Student: What is the starting design, and how does it sit on its target? It is a 70-residue minibinder against a SWIM-type domain-containing protein from Haloferax.

Target sequence: MSAPQTTTVPETHMDLSARDAKALTEPMKVVECDPGVWNDSEIAVYSEDRRYIVSLPAGYCECEDAHYRNSKCKHQRRVEFALGLRDIPSWANPNAIDDQLLRRLEEREDDE

Starting binder: SNAMAELLEGMKPHMYEMIDEWLGGGKEAEARRIVEENFDEIYRLFEQSDSSEEFIRRLRAFALRKAAAN

Predicted starting complex, target first:
Amino acid sequence: MSAPQTTTVPETHMDLSARDAKALTEPMKVVECDPGVWNDSEIAVYSEDRRYIVSLPAGYCECEDAHYRNSKCKHQRRVEFALGLRDIPSWANPNAIDDQLLRRLEEREDDE
Amino acid sequence: SNAMAELLEGMKPHMYEMIDEWLGGGKEAEARRIVEENFDEIYRLFEQSDSSEEFIRRLRAFALRKAAAN
Repeated sequence: MSAPQTTTVPETHMDLSARDAKALTEPMKVVECDPGVWNDSEIAVYSEDRRYIVSLPAGYCECEDAHYRNSKCKHQRRVEFALGLRDIPSWANPNAIDDQLLRRLEEREDDE
Repeated sequence: SNAMAELLEGMKPHMYEMIDEWLGGGKEAEARRIVEENFDEIYRLFEQSDSSEEFIRRLRAFALRKAAAN
């Protein structure tokens, strides 16, 4: 009669990890044309007055989380959101989202 | 941080729905109660999880324990 009932179906509705949440909520600035970064695949992320070089194609970030855990850190996830490669979940309260991210995304939508 | 907690609050309707389903359906009030009464612990589960799948597994185990203790 119906599809199998499994616990995996609800997981698609909450596909957001703590690192994604940090990427959405923490103050960070994504700078695509940073003067000190000339590699086309590299993007600067400024957080807490520090600059982190991120390359999404390489799965790379200079931060300790990416280095020690060999995993996608909050800076890489922020770049994905900022470039529109991942959507902010529709259920997310905009008041929780970092203003720099929202402003960047609003600027992109204004041109469409 | 407070912003992460606010974001997790936006996830509450989905948590209510999942917990209700795990309890067999028709348990909306109990699902809401579990989330609201235990939000601090649920937030810690979220922070400690390396993936959404891990969080959901921990949340399910947590909610079932709370329902059984009711």

Tutor: Every structure and binding outcome here is a computational prediction, not an assay result. Along binder helix 1, Leu7 nestles among the target's Leu16, Ala21, Thr25, Trp91, Ala92 and Ala96, while the binder's Met11, His14, Met15 and Met18 gather around target Met14. Phe46 of helix 2 rests on the target's Ser17, Ala18 and Ala21, and Asp50 in the following loop forms a salt bridge with target Arg19. Helix 3 brings Phe55 and Ile56 against target Met14.

Student: Is the design with M11I, M15L and W22H a gain, a loss or neutral?

Tutor: A predicted loss. Binder Ile11 keeps methionine's contacts with target Met14 and Trp91, but Leu15 only grazes that Met14, and binder Leu7 loses target Leu16. Position 22 has no steady contact either way. Flexible methionines may fit better than branched side chains, though no single mutation can be blamed.

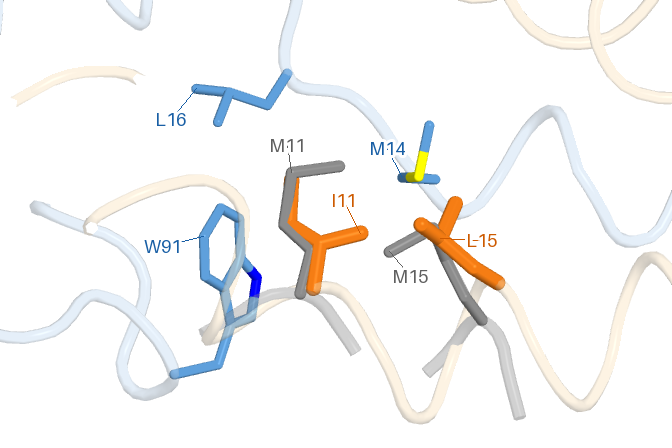
M11I and M15L beside target Met14, Leu16 and Trp91, with old side chains gray, new ones orange and target residues blue. Throughout, dashed lines are the polar contacts of just the one model drawn; the description keeps to bonds found in a majority of the models.

Student: Is combining F46V, D50E and R60P predicted to improve on the start?

Tutor: No, it is a large step backward, with no reliable pose to interpret. Valine may be too small to replace the ring lying on target Ala18 and Ala21, glutamate may disturb the bridge to target Arg19, and proline may break helix 3.

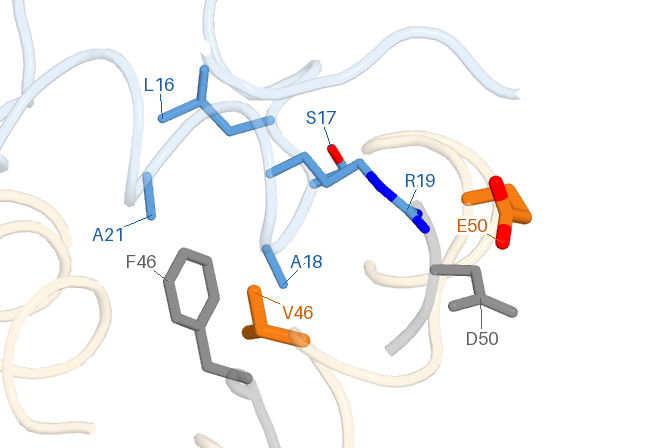
F46V and D50E with target Leu16, Ser17, Ala18, Arg19 and Ala21.

Student: How does I56K bind compared with the start?

Tutor: More tightly, by prediction, so it becomes the parent sequence. Isoleucine lies against target Glu11 and Met14. Lysine keeps the Met14 contact and forms a salt bridge with target Asp15, although binder Glu53 now sits near that same negative charge. A long side chain with a positive tip plausibly suits this acidic edge.

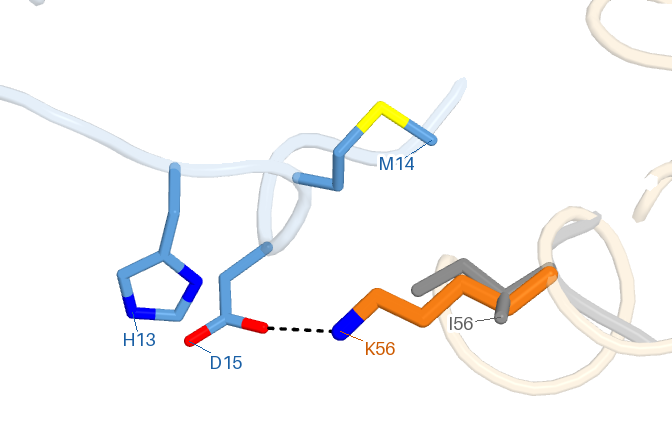
I56K, with the old binder overlaid on the new pose, near target His13, Met14 and Asp15.

Student: What happens to predicted affinity with G10E?

Tutor: It falls. Binder Gly10 hardly reaches target Trp91, whereas glutamate touches the target's Trp91, Ala92 and Asn93 and hydrogen-bonds to the Asn93 backbone. These contacts may not repay the cost of crowding the surface or partly burying a charge.

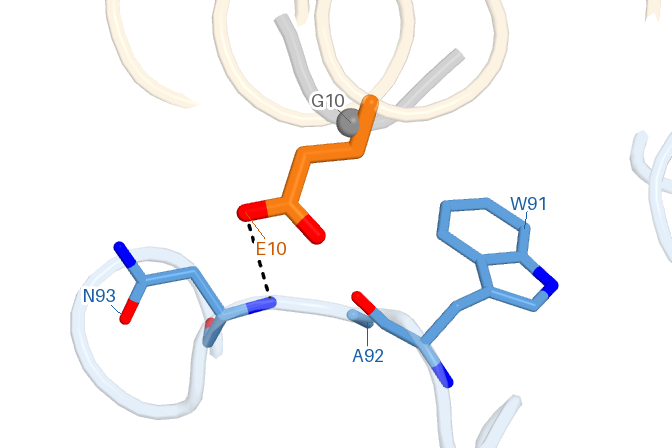
G10E beside target Trp91, Ala92 and Asn93.

Student: How would you label M15F for binding?

Tutor: Neutral in the prediction, so methionine stays. The ring only brushes target Met14, where methionine sits against it. Elsewhere, binder Met11 gains target Leu16 while binder His14 loses target His13, perhaps an even trade overall.

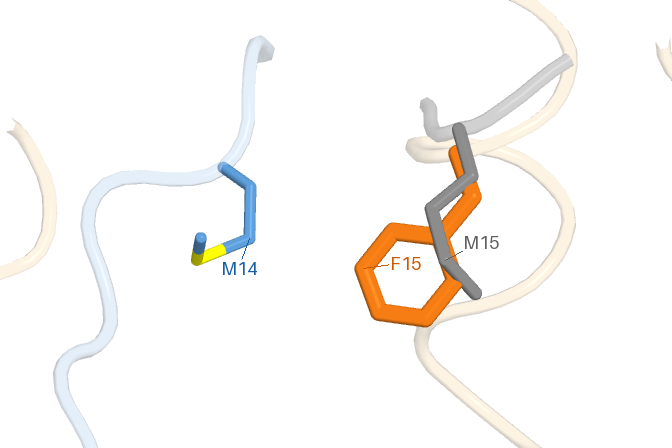
M15F beside target Met14.

Student: Is G10V expected to beat the parent sequence?

Tutor: No, it is a big step backward. Valine presses on target Trp91, which glycine merely skims. As with glutamate, there may be too little room, and valine's branching next to the backbone could make the fit harder still.

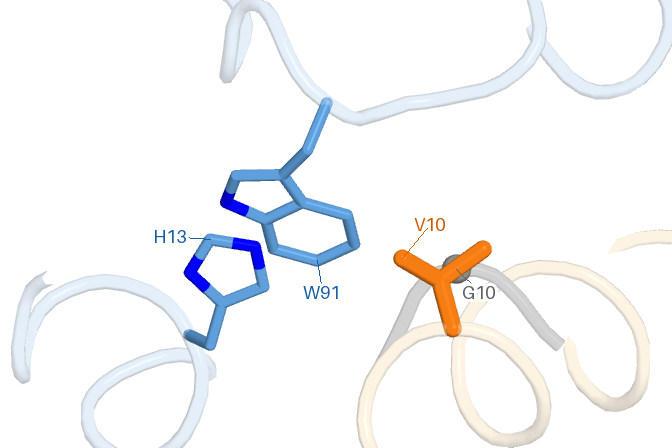
G10V with target His13 and Trp91.

Student: How does D50W bind relative to the parent sequence?

Tutor: Far more weakly, as modelled. By now binder Asp50 only grazes target Arg19, and tryptophan finds no steady partner. The pose shifts: the binder's Ala3 and Met4 gain contacts, but its Leu7, Met11 and His14 lose target Ala92, Met14 and His13, respectively. Aspartate may matter for shaping the loop that positions the helices.

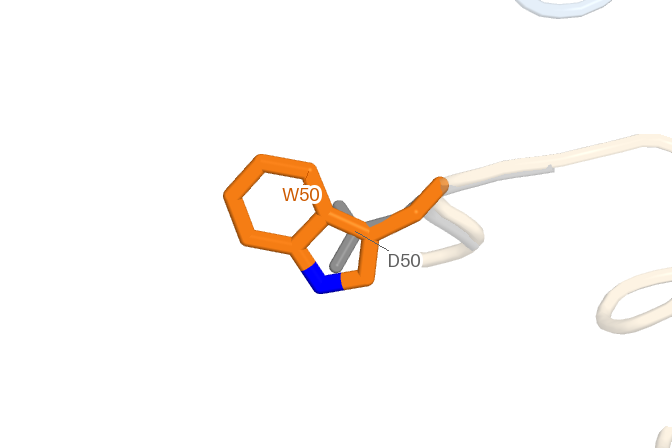
D50W, with the old binder overlaid on the new pose and no target residue near enough to draw.

Student: How does predicted affinity respond to F46E?

Tutor: It falls sharply. Phenylalanine covers the target's Ser17, Ala18 and Ala21, while the glutamate design has no dependable pose. A carboxylate is probably a poor match for this patch of small, uncharged side chains.

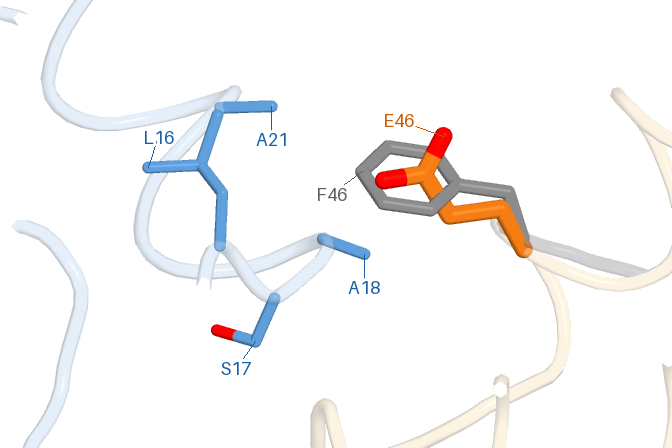
F46E, overlaid on the earlier design's pose, with target Leu16, Ser17, Ala18 and Ala21.

Student: Gain, loss or neutral for K56H?

Tutor: Predicted neutral, and lysine stays. Histidine gives up the contact with target Met14 and the salt bridge to target Asp15, which it scarcely reaches. Binder Glu53 also ceases to crowd that aspartate's charge, which might compensate.

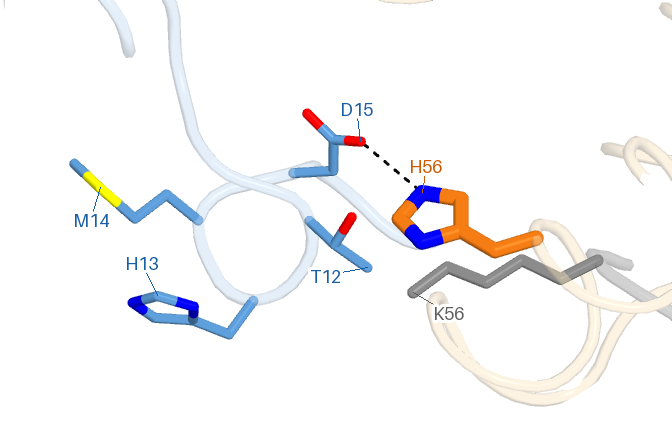
K56H near target Thr12, His13, Met14 and Asp15.

Student: Do A3N, G10L and E47Y together improve predicted binding?

Tutor: No, they set it back. Asparagine keeps alanine's contacts with target Thr25 and Ala96. Leucine reaches target Trp91, Ala92 and Asn93, and tyrosine trades a faint touch on target Ala18 for packing against target Lys22. Binder Leu7, however, loses target Trp91. Crowding at position 10 would fit the earlier designs, but is not isolated here.

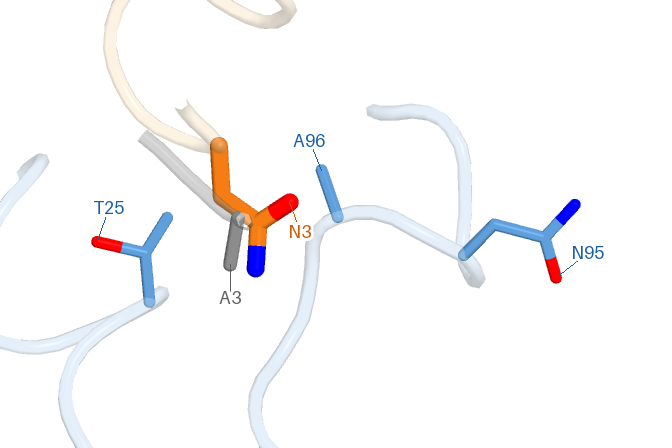
A3N with target Thr25, Asn95 and Ala96.

Student: How does F46Y compare with the parent sequence?

Tutor: It is predicted to bind much more weakly. Tyrosine keeps phenylalanine's partners, adds target Leu16, and hydrogen-bonds to the backbone of target Leu16 and Ser17. The contacts do not explain the drop, though stripping water from the hydroxyl could cost more than those bonds return.

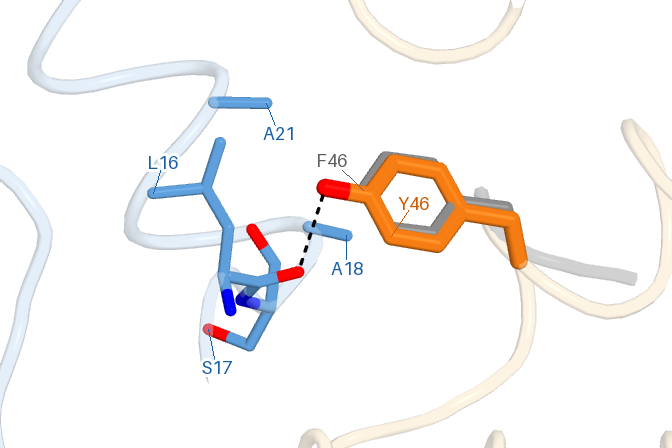
F46Y beside target Leu16, Ser17, Ala18 and Ala21.

Student: What does E6L do to predicted affinity?

Tutor: Affinity rises, and E6L joins I56K in the parent sequence. Glutamate touches only target Ala96, whereas leucine spreads across the target's Asn93, Asn95 and Ala96. Binder Glu53 also no longer sits close to target Asp15. An uncharged, helix-friendly side chain probably extends the nonpolar face around binder Leu7.

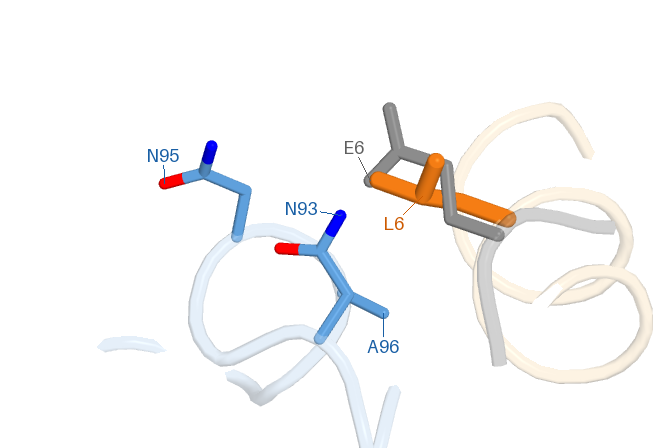
E6L beside target Asn93, Asn95 and Ala96.

Student: Is the reversal K56I a gain, a loss or neutral?

Tutor: Neutral, as computed, so lysine remains. In this parent sequence, lysine hydrogen-bonds to the backbone of target Met14 instead of bridging to target Asp15. Isoleucine loses that bond but still rests on the methionine. Lysine's earlier advantage may therefore depend on the rest of the design.

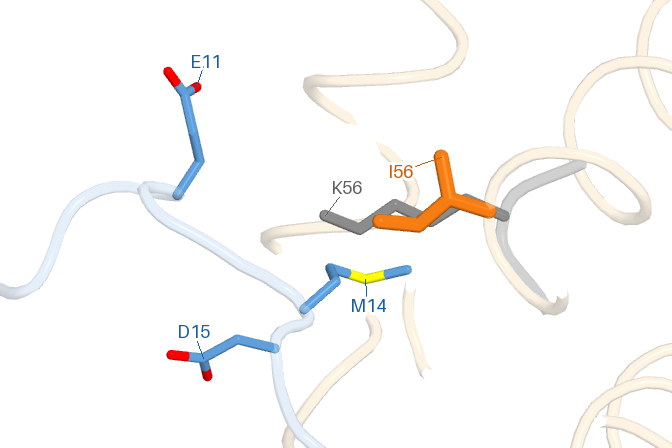
K56I near target Glu11, Met14 and Asp15.

Student: Would L7E be an improvement?

Tutor: No, it is a major predicted setback. Binder Leu7 is surrounded by the target's Leu16, Ala21, Leu24, Thr25, Trp91, Ala92 and Ala96, and with glutamate no convincing pose emerges. Burying a charge in this largely hydrophobic pocket is likely very costly.

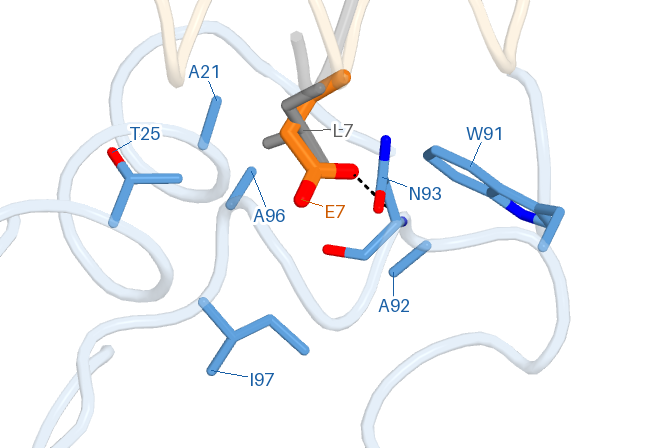
L7E among target Ala21, Thr25, Trp91, Ala92, Asn93, Ala96 and Ile97.

Student: How does the design with H14F, D20S and E21Q bind?

Tutor: More tightly than the parent sequence in the prediction, so all three mutations are carried forward. Histidine here touches target Met14 and Trp91, and phenylalanine adds target Pro10 and His13. The binder's Glu17 and Met18 also gain that proline. Binder positions 20 and 21 make no steady contact before or after, so the more hydrophobic ring is a plausible cause, but its share cannot be separated from theirs.

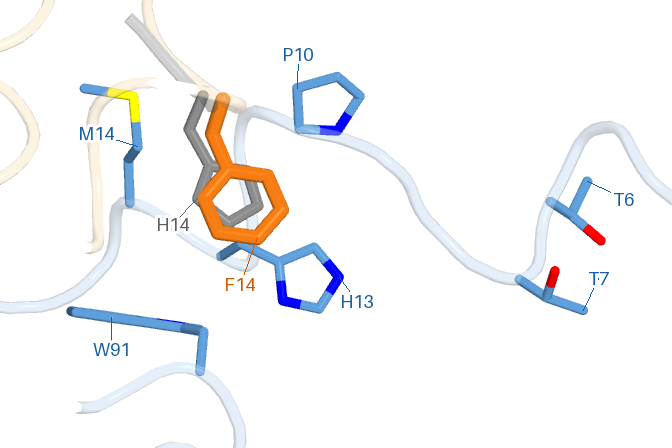
H14F with target Thr6, Thr7, Pro10, His13, Met14 and Trp91.

Student: How does predicted affinity change with E53K?

Tutor: It holds steady, and glutamate stays. The mutation removes a negative charge near target Asp15, but lysine finds no lasting partner. The repulsion may be mild because water screens it.

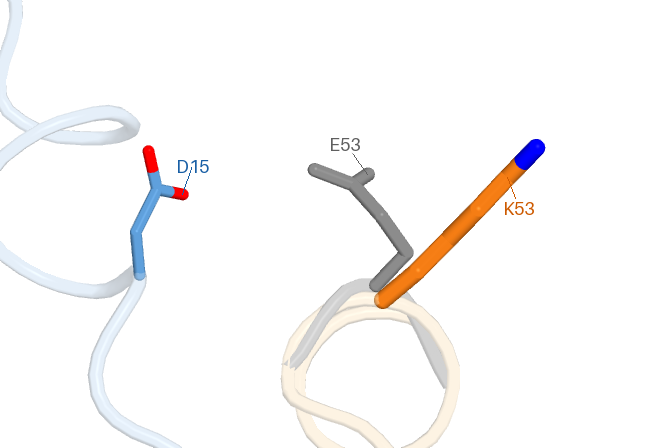
E53K near target Asp15.

Student: What label fits N2P, K27A and Y43F together?

Tutor: Neutral for predicted binding, leaving the parent sequence unchanged. These binder positions lie in helix 1, a loop and helix 2, respectively, and none steadily contacts the target before or after, which probably explains the result.

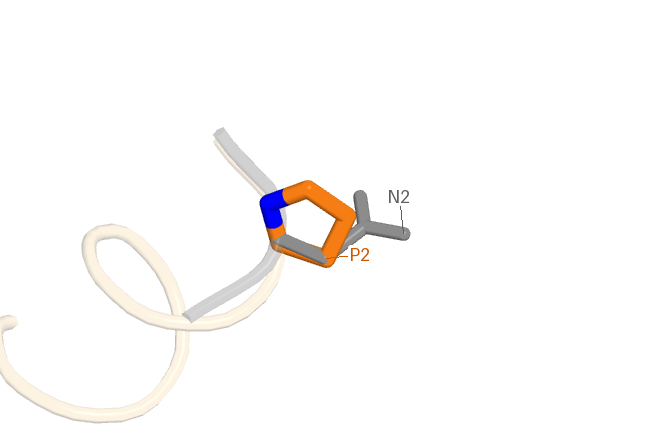
N2P, with no target residue close enough to show.

Student: Which design is best overall?

Tutor: The one carrying E6L, H14F, D20S, E21Q and I56K. It is predicted to bind far better than the start, with a confidently modelled interface.

Final binder: SNAMALLLEGMKPFMYEMISQWLGGGKEAEARRIVEENFDEIYRLFEQSDSSEEFKRRLRAFALRKAAAN

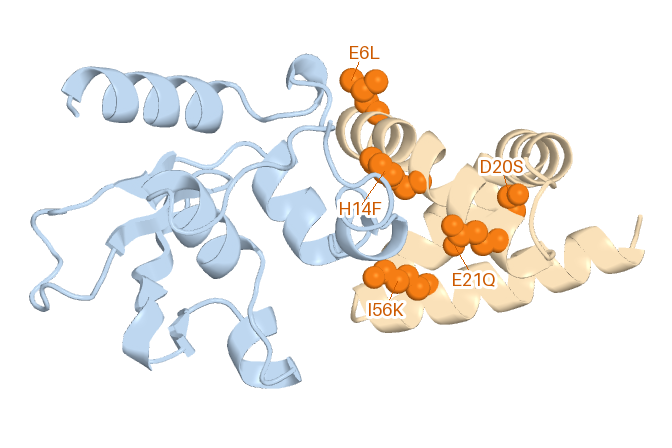
The whole final complex, with the target pale blue, the binder pale orange and side chains that differ from the start as orange spheres.

Student: What does this target want from a binder?

Tutor: The predictions favor a hydrophobic face on helix 1. Binder Leu7 fills the pocket lined by target Leu16, Ala21 and Trp91, and binder Leu6 covers the rim at target Asn93, Asn95 and Ala96. The binder's Met11, Phe14, Met15 and Met18, with Phe55 from helix 3, surround target Met14, though Phe14 is supported only as part of a combined change.

Elsewhere on the binder, they favor phenylalanine at 46, where even tyrosine fares badly, glycine at 10 and aspartate in the loop at 50. Lysine suits 56 beside the target's acidic residues, but that position is tolerant. They argue against a negative charge at 7 or 46, larger side chains at 10 and tryptophan at 50. Extra contacts or hydrogen bonds alone do not ensure better predicted binding: the side chain's size and polarity must also suit the site.